User: The target is a DUF309 domain-containing protein from Megalodesulfovibrio gigas.

Target sequence: MLLQAVAAFNARAYWDCHYLLEPLWLADRNPTRDFFKGLIQVAGGLYHVDRNNRAGAVSLLHKGPAYLRPFAPQCQGLDVAACRIQAAAVLEFVQAVPPALPLPALPDTLRPRL

Starting binder: SLEEQIEELKQEVYELQQNGDSPDSEQIDKLKKAAFDLWWAVVDDELSGLDDERKEEYLEQLQEIFRILRELDKN

The predicted pose of the binder on its target:
């Protein structure tokens, strides 16, 4: 259920968030399929940040918000416009870290909320 | 290949599930990362030669792996 995935996201349980969203994505045969795909990729990008996978973080935090763009400003009760802005801020933070250095802990003020 | 990697991960996860011994959290975290990286490879790169039906088949297998890993993590 979407509300459970939102709760997981806001608790920074990004692996669980993606797991809870997967059935919604796979079952959806409508254009809203991309809404779920975008949410999964934002959550997955944040998971990669926390697991120090720069390449995965950059890829998913770039692609996720792109999938969400058609659903801005809000979709299914979620502030998609804010989600896209917050994900972009995290991507900018990640890209500012020199590639040779490990990713530092994401500051609390940058953690996206759904 | 992705097919071989998914199959190998699935077998490893099934063996842990059947073993009865609780794997430690570090082992579970490594497997969760590996499963997510395979998911990323299926979704993000969209392999040449994968039709939508094959892609969904891989994603369904990964979803089963995710379910088992989530259960193991709670034990």
């Amino acid at each position: 259920m979407l509300l459970q995935a939102v709760a997981a996201f806001n608790a920074r349980a990004y692996w669980d968030c993606h797991y809870l969203l997967e059935p919604l994505w796979l079952a959806d045969r409508n254009p809203t399929r991309d809404f779920f795909k975008g949410l999964i990729q934002v959550a997955g990008g944040l998971y990669h940040v926390d697991r120090n996978n720069r390449a995965g973080a950059v890829s998913l935090l770039h692609k996720g918000p792109a999938y969400l763009r058609p659903f801005a400003p809000q979709c299914q009760g979620l502030d998609v416009a804010a989600c896209r802005i917050q994900a972009a801020a995290v991507l900018e933070f990640v890209q500012a870290v020199p590639p040779a250095l490990p990713l530092p802990a994401l500051p609390d003020t940058l953690r996206p909320r759904l | 290949s992705l097919e071989e990697q998914i199959e190998e991960l699935k077998q490893e996860v099934y063996e842990l599930q059947q073993n009865g011994d609780s794997p430690d959290s570090e082992q579970i975290d490594k497997l969760k990362k590996a499963a997510f990286d395979l998911w990323w490879a299926v979704v993000d790169d969209e392999l040449s030669g994968l039709d939508d039906e094959r892609k969904e088949e891989y994603l369904e297998q990964l979803q089963e792996i995710f379910r088992i890993l989530r259960e193991l993590d709670k034990n």

Every structure and effect on binding discussed here is computed rather than measured.

The first design makes the binder replacements E56F and Q63K. E56 forms salt bridges with target R29 and R33, while Q63 only grazes target Y19, E22 and P23. Is this variant predicted to be the better binder?

Model: No, it is predicted to be far worse, with no reliable bound structure. Phenylalanine cannot keep those salt bridges, which may matter, but the two replacements cannot be judged separately.

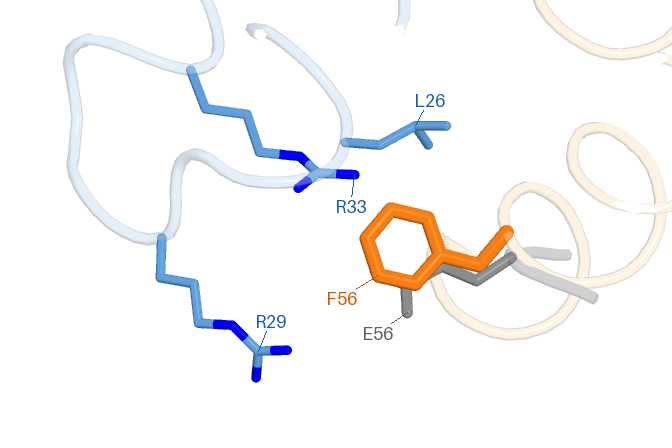
E56F near target L26, R29 and R33, with the old side chain gray, the new one orange and target residues blue. Here and below, any dashes link polar atoms that lie close in one sampled model; the text counts only contacts that most of the models share.

User: Binder E46, in a loop, has no stable target contact, while F66 in helix 3 rests against target W15, H18 and Y19. Comment on whether E46L with F66L favours or disfavours binding.

Model: The pair strongly disfavours predicted binding, leaving the binder's placement uncertain. F66L is the likelier cause, since leucine offers less flat surface to those three rings.

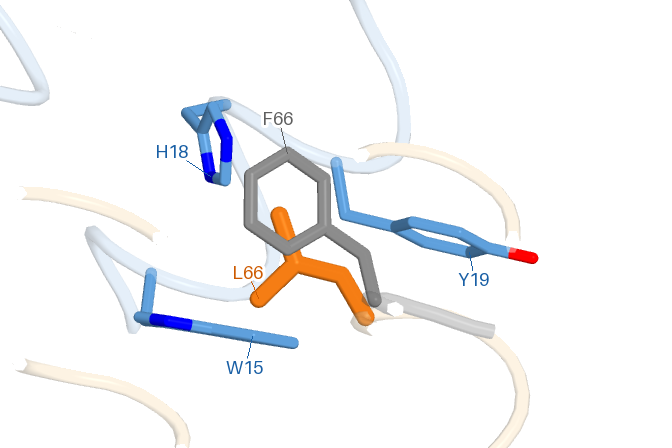
F66L overlaid on the earlier pose, beside target W15, H18 and Y19.

User: Binder F36 in helix 2 nestles among target W15, H18, G44, Y47, H48 and L60. Does F36Y sacrifice binding strength?

Model: Yes, predicted strength falls sharply, and no dependable complex emerges. Tyrosine adds only a hydroxyl, so this pocket probably lacks the room or a hydrogen-bond partner for it.

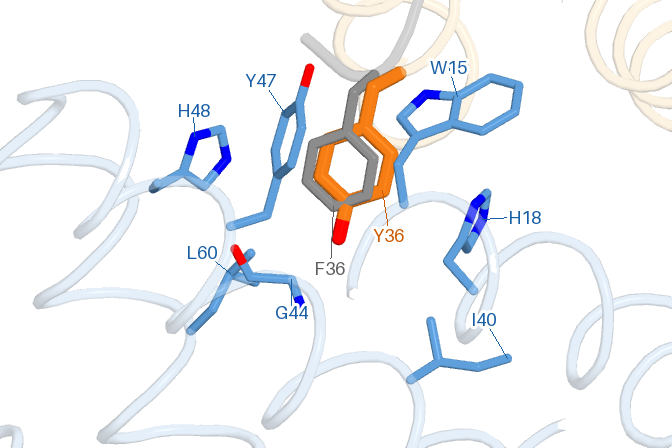
F36Y among target W15, H18, G44, Y47, H48 and L60.

User: Binder L59 in helix 3 lies against target W25 and L26. Is the L59K variant predicted to bind better?

Model: No, it is predicted to be much worse, without a trustworthy pose. A charge is probably costly against this hydrophobic patch. The starting binder remains the incumbent.

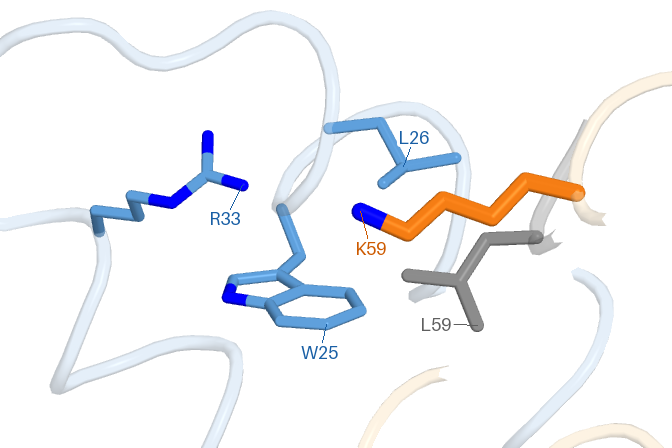
L59K beside target W25, L26 and R33.

User: In binder helix 3, Q63 skims the target, and R70 touches target W15 and Y19 while pairing with D16. Comment on whether Q63R with R70Y favours or disfavours binding.

Model: It favours predicted binding, and this design becomes the incumbent. Binder R63 forms a salt bridge with target E22, hydrogen-bonds to the Y19 backbone and lies against Y19 and P23. Binder Y70 covers target W15, D16 and Y19.

Target D16 now pairs with binder K32, though the like-charged binder D73 is also close. Binder W39 and L59 lose their packing against target E22 and L26, respectively. Arginine's reach and tyrosine's broad ring may both help, but neither is tested alone.

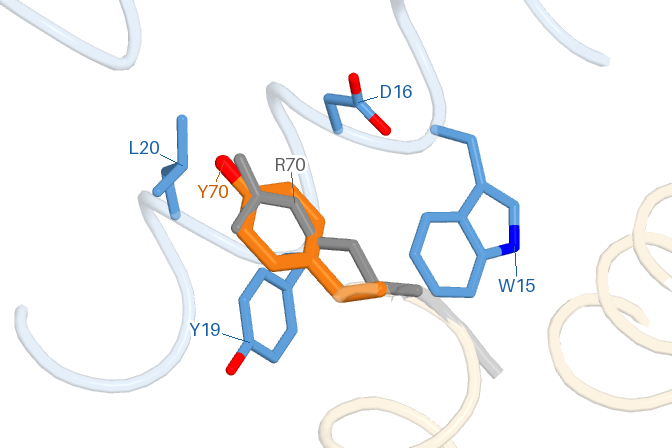
R70Y beside target W15, D16, Y19 and L20.

User: In this incumbent, D37 in helix 2 forms a salt bridge with target R51. Does D37S sacrifice binding strength?

Model: Yes, a large loss is predicted, and the binding mode becomes unclear. Short, neutral serine presumably cannot replace the carboxylate's attraction to arginine.

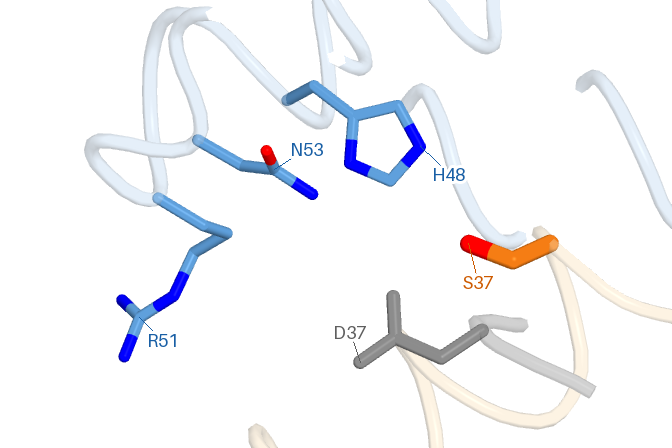
D37S near target H48, R51 and N53.

User: Binder loop residue D44 pairs with target K63, and binder L69 in helix 3 touches target W15. Is the variant with D44S and L69Y predicted to be better?

Model: No, it is predicted to be far worse, with no convincing bound arrangement. Losing the salt bridge, crowding target W15, or both could be responsible.

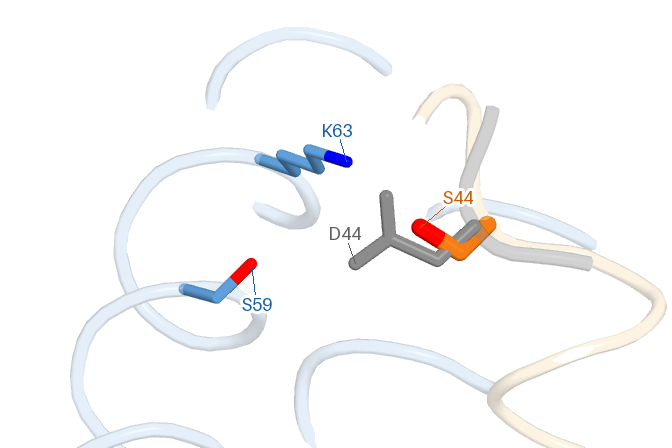
D44S near target S59 and K63.

User: Binder L59 now contacts target W25, and binder R67, also in helix 3, contacts target Y19. Comment on whether L59K with R67Q favours or disfavours binding.

Model: It disfavours predicted binding. Binder Q67 still touches target Y19, but binder K59 sits near the positive target R33, and the packing of binder W39 and W40 shifts. Repulsion and lost hydrophobic contact would fit both designs containing L59K.

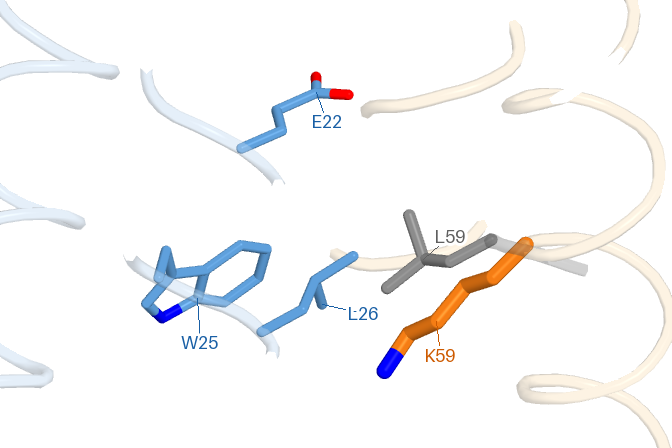
L59K near target E22, W25 and L26.

User: Binder W40 in helix 2 lies across target A55, G56 and L60. Does W40H sacrifice binding strength?

Model: No, predicted strength improves, so W40H joins Q63R and R70Y in the incumbent. Binder H40 keeps contact with target G56 and L60 and adds a hydrogen bond to target H48. Elsewhere, binder F66 gains contact with target E22, while binder F36 loses target W15. The smaller, polar ring seems to suit a site that offers both packing and a hydrogen-bond partner.

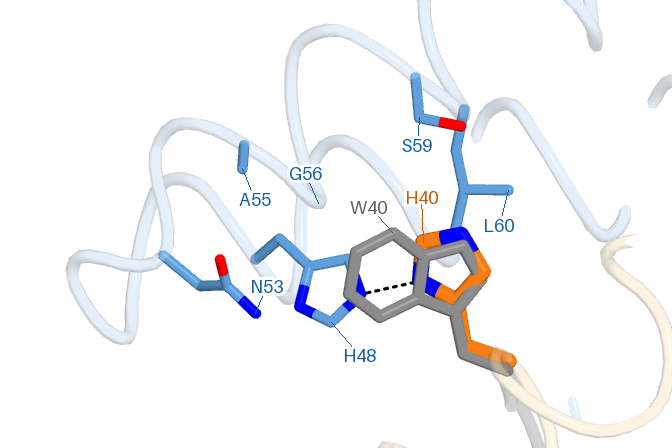
W40H among target H48, A55, G56 and L60.

User: Binder Q11 in helix 1 makes no lasting target contact, and V43 in helix 2 just brushes target W25. Is the variant with Q11K and V43A predicted to be better?

Model: No, it is predicted to be worse. Binder A43 does settle against target W25, but binder H40 loses its hydrogen bond to target H48 and its contact with G56. The smaller side chain may let the helix shift, although Q11K could contribute.

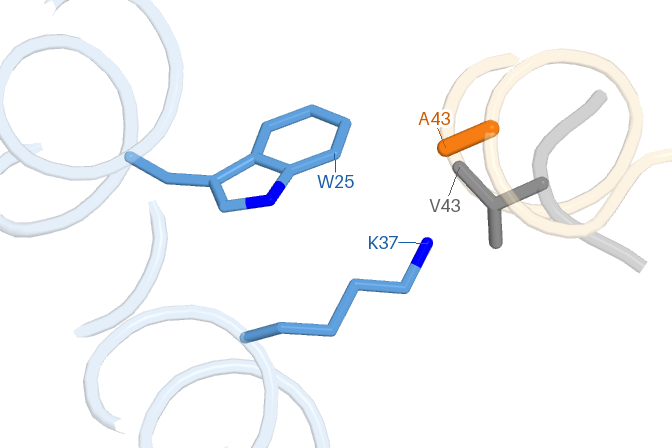
V43A near target W25 and K37.

User: Binder D37 pairs with target R51, while binder H40 bonds to target H48 and touches G56 and L60. Comment on whether D37N with H40K favours or disfavours binding.

Model: It heavily disfavours predicted binding, and the new contacts cannot be assigned reliably. Removing a negative charge and adding a positive one near target R51 is plausibly harmful, as is giving up the histidine ring.

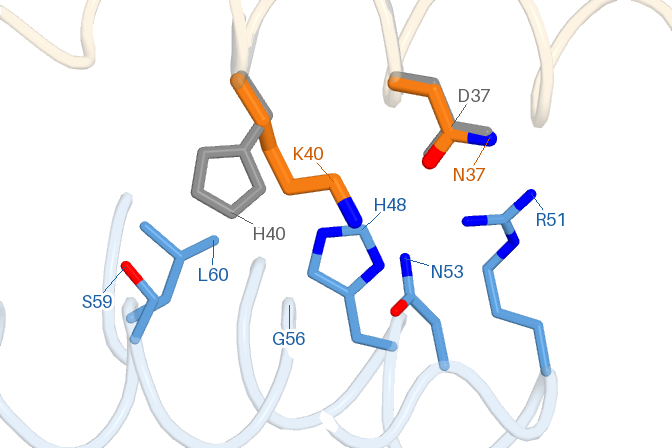
H40K and D37N overlaid on the earlier pose, near target H48, R51, G56 and L60.

User: Binder Y70 covers target W15, D16 and Y19. Does Y70N sacrifice binding strength?

Model: Yes, much of the predicted strength goes, along with any well-defined pose. Asparagine is probably too short to span target W15 and Y19, which both tyrosine and the original arginine reach.

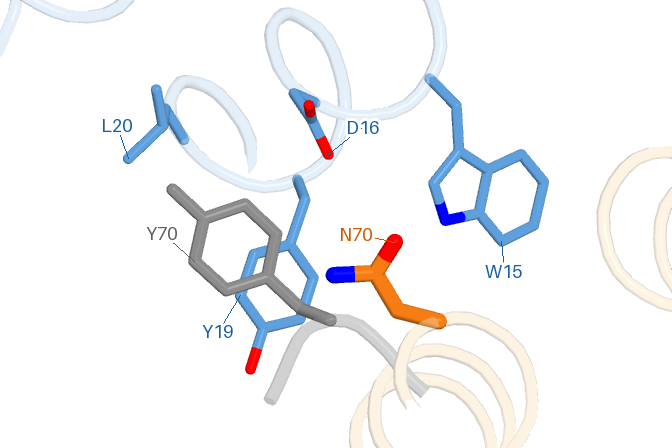
Y70N beside target W15, D16, Y19 and L20.

User: Binder Q18 in helix 1 has no consistent target contact, while F36 sits among target H18, G44, Y47, H48 and L60. Is the variant with Q18A and F36I predicted to be better?

Model: No, it is predicted to be comparable, so the incumbent stays. Binder I36 touches target W15, H18 and Y47, suggesting that another nonpolar side chain can serve here. Binder K32 and D37 lose their salt bridges, perhaps offset by new packing of binder K33 against target Y47 and binder W39 against target E22 and W25.

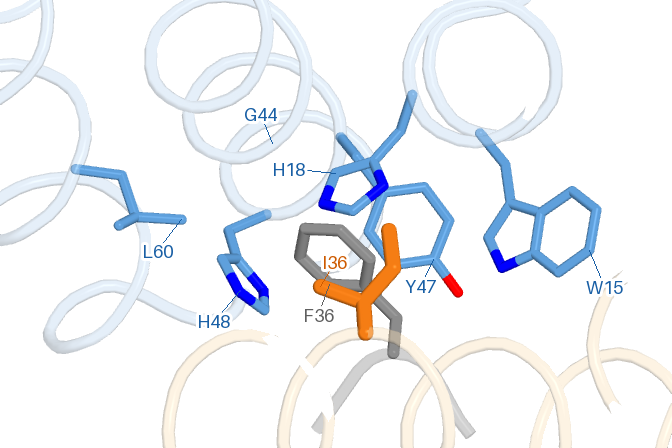
F36I among target W15, H18, G44, Y47, H48 and L60.

User: Binder E56 in helix 3 now only grazes target R29, while binder Y70 rests on target W15, D16 and Y19. Comment on whether E56Y with Y70N favours or disfavours binding.

Model: It strongly disfavours predicted binding. Binder Y56 scarcely reaches target L26. Binder N70 touches and hydrogen-bonds to target W15 but leaves D16 and Y19, and the salt bridges from binder K32 and D37 disappear. Since Y70N alone is very damaging, it could account for this result.

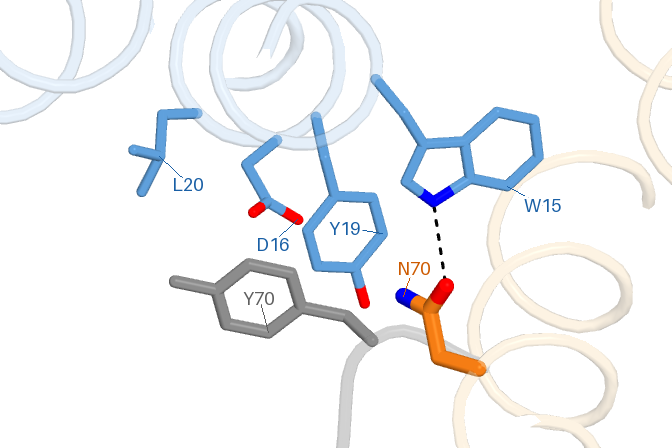
Y70N near target W15, D16, Y19 and L20.

User: Binder K33 in helix 2 makes a backbone hydrogen bond to target Y47 and lies against R51, while binder R67 touches target Y19. Does K33Q with R67M sacrifice binding strength?

Model: Yes, the predicted loss is large. The local contacts do not explain it: binder Q33 touches target Y47 and hydrogen-bonds to R51, and binder M67 retains target Y19. The cost may lie elsewhere, as binder K32 loses its salt bridge to target D16 and binder H40 its bond to target H48.

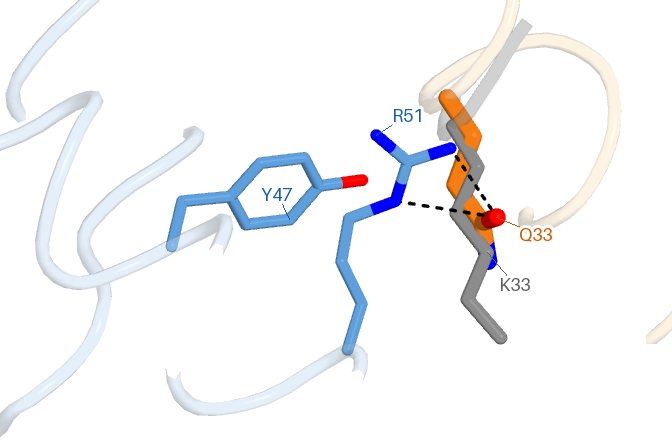
K33Q beside target Y47 and R51.

User: Binder W39 in helix 2 contacts target H18 and I40 and hydrogen-bonds to E22, while binder D44 pairs with target K63. Is the variant with W39Y and D44Q predicted to be better?

Model: No, it is predicted to be far worse, with no credible docking position. Tyrosine may miss tryptophan's packing and bonding geometry, and glutamine cannot form the salt bridge. Either could contribute.

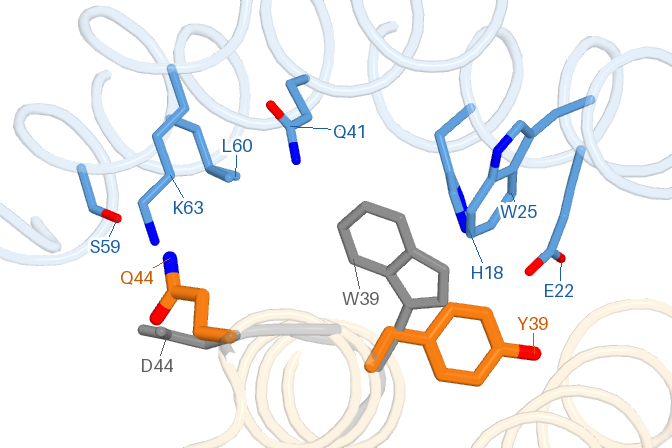
W39Y and D44Q overlaid on the earlier pose, near target H18, E22, W25 and K63.

User: Which design is best overall, and what does this target want from a binder?

Model: The incumbent carrying W40H, Q63R and R70Y is predicted to bind far better than the start, with a confidently modelled interface.

Its sequence is: SLEEQIEELKQEVYELQQNGDSPDSEQIDKLKKAAFDLWHAVVDDELSGLDDERKEEYLEQLREIFRILYELDKN

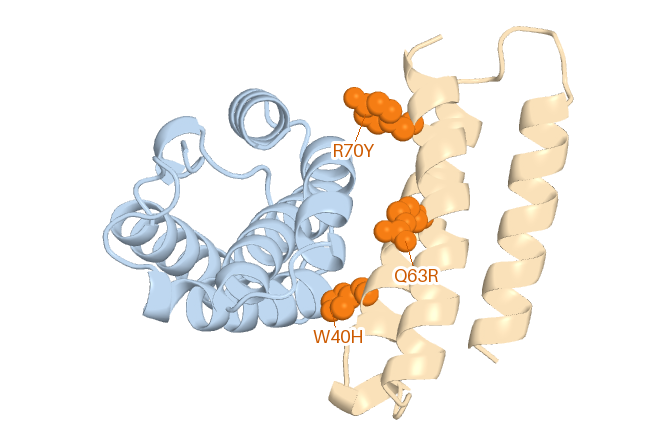
The final complex, with the target pale blue, the binder pale orange and side chains that differ from the start as orange spheres.

The predictions favour a hydrophobic, ring-rich face on binder helices 2 and 3. On helix 2, that means a nonpolar side chain at 36, with phenylalanine retained and isoleucine apparently tolerated. Beside it, W39 bonds to target E22, and a compact histidine at 40 bonds to target H48. On helix 3, L59 covers target W25, while binder F66 and Y70 cover target W15 and Y19. Arginine at 63 accompanies Y70, though its own contribution is uncertain.

Around that face, the predictions favour complementary charges: binder K32, D37 and D44 opposite target D16, R51 and K63, respectively. They argue against tyrosine at binder position 36, serine at 37, lysine at 59 and asparagine at 70. More tentatively, because the evidence comes from paired replacements, they discourage shrinking binder W39 or F66, neutralising D44, or disturbing the hydrogen bond from H40.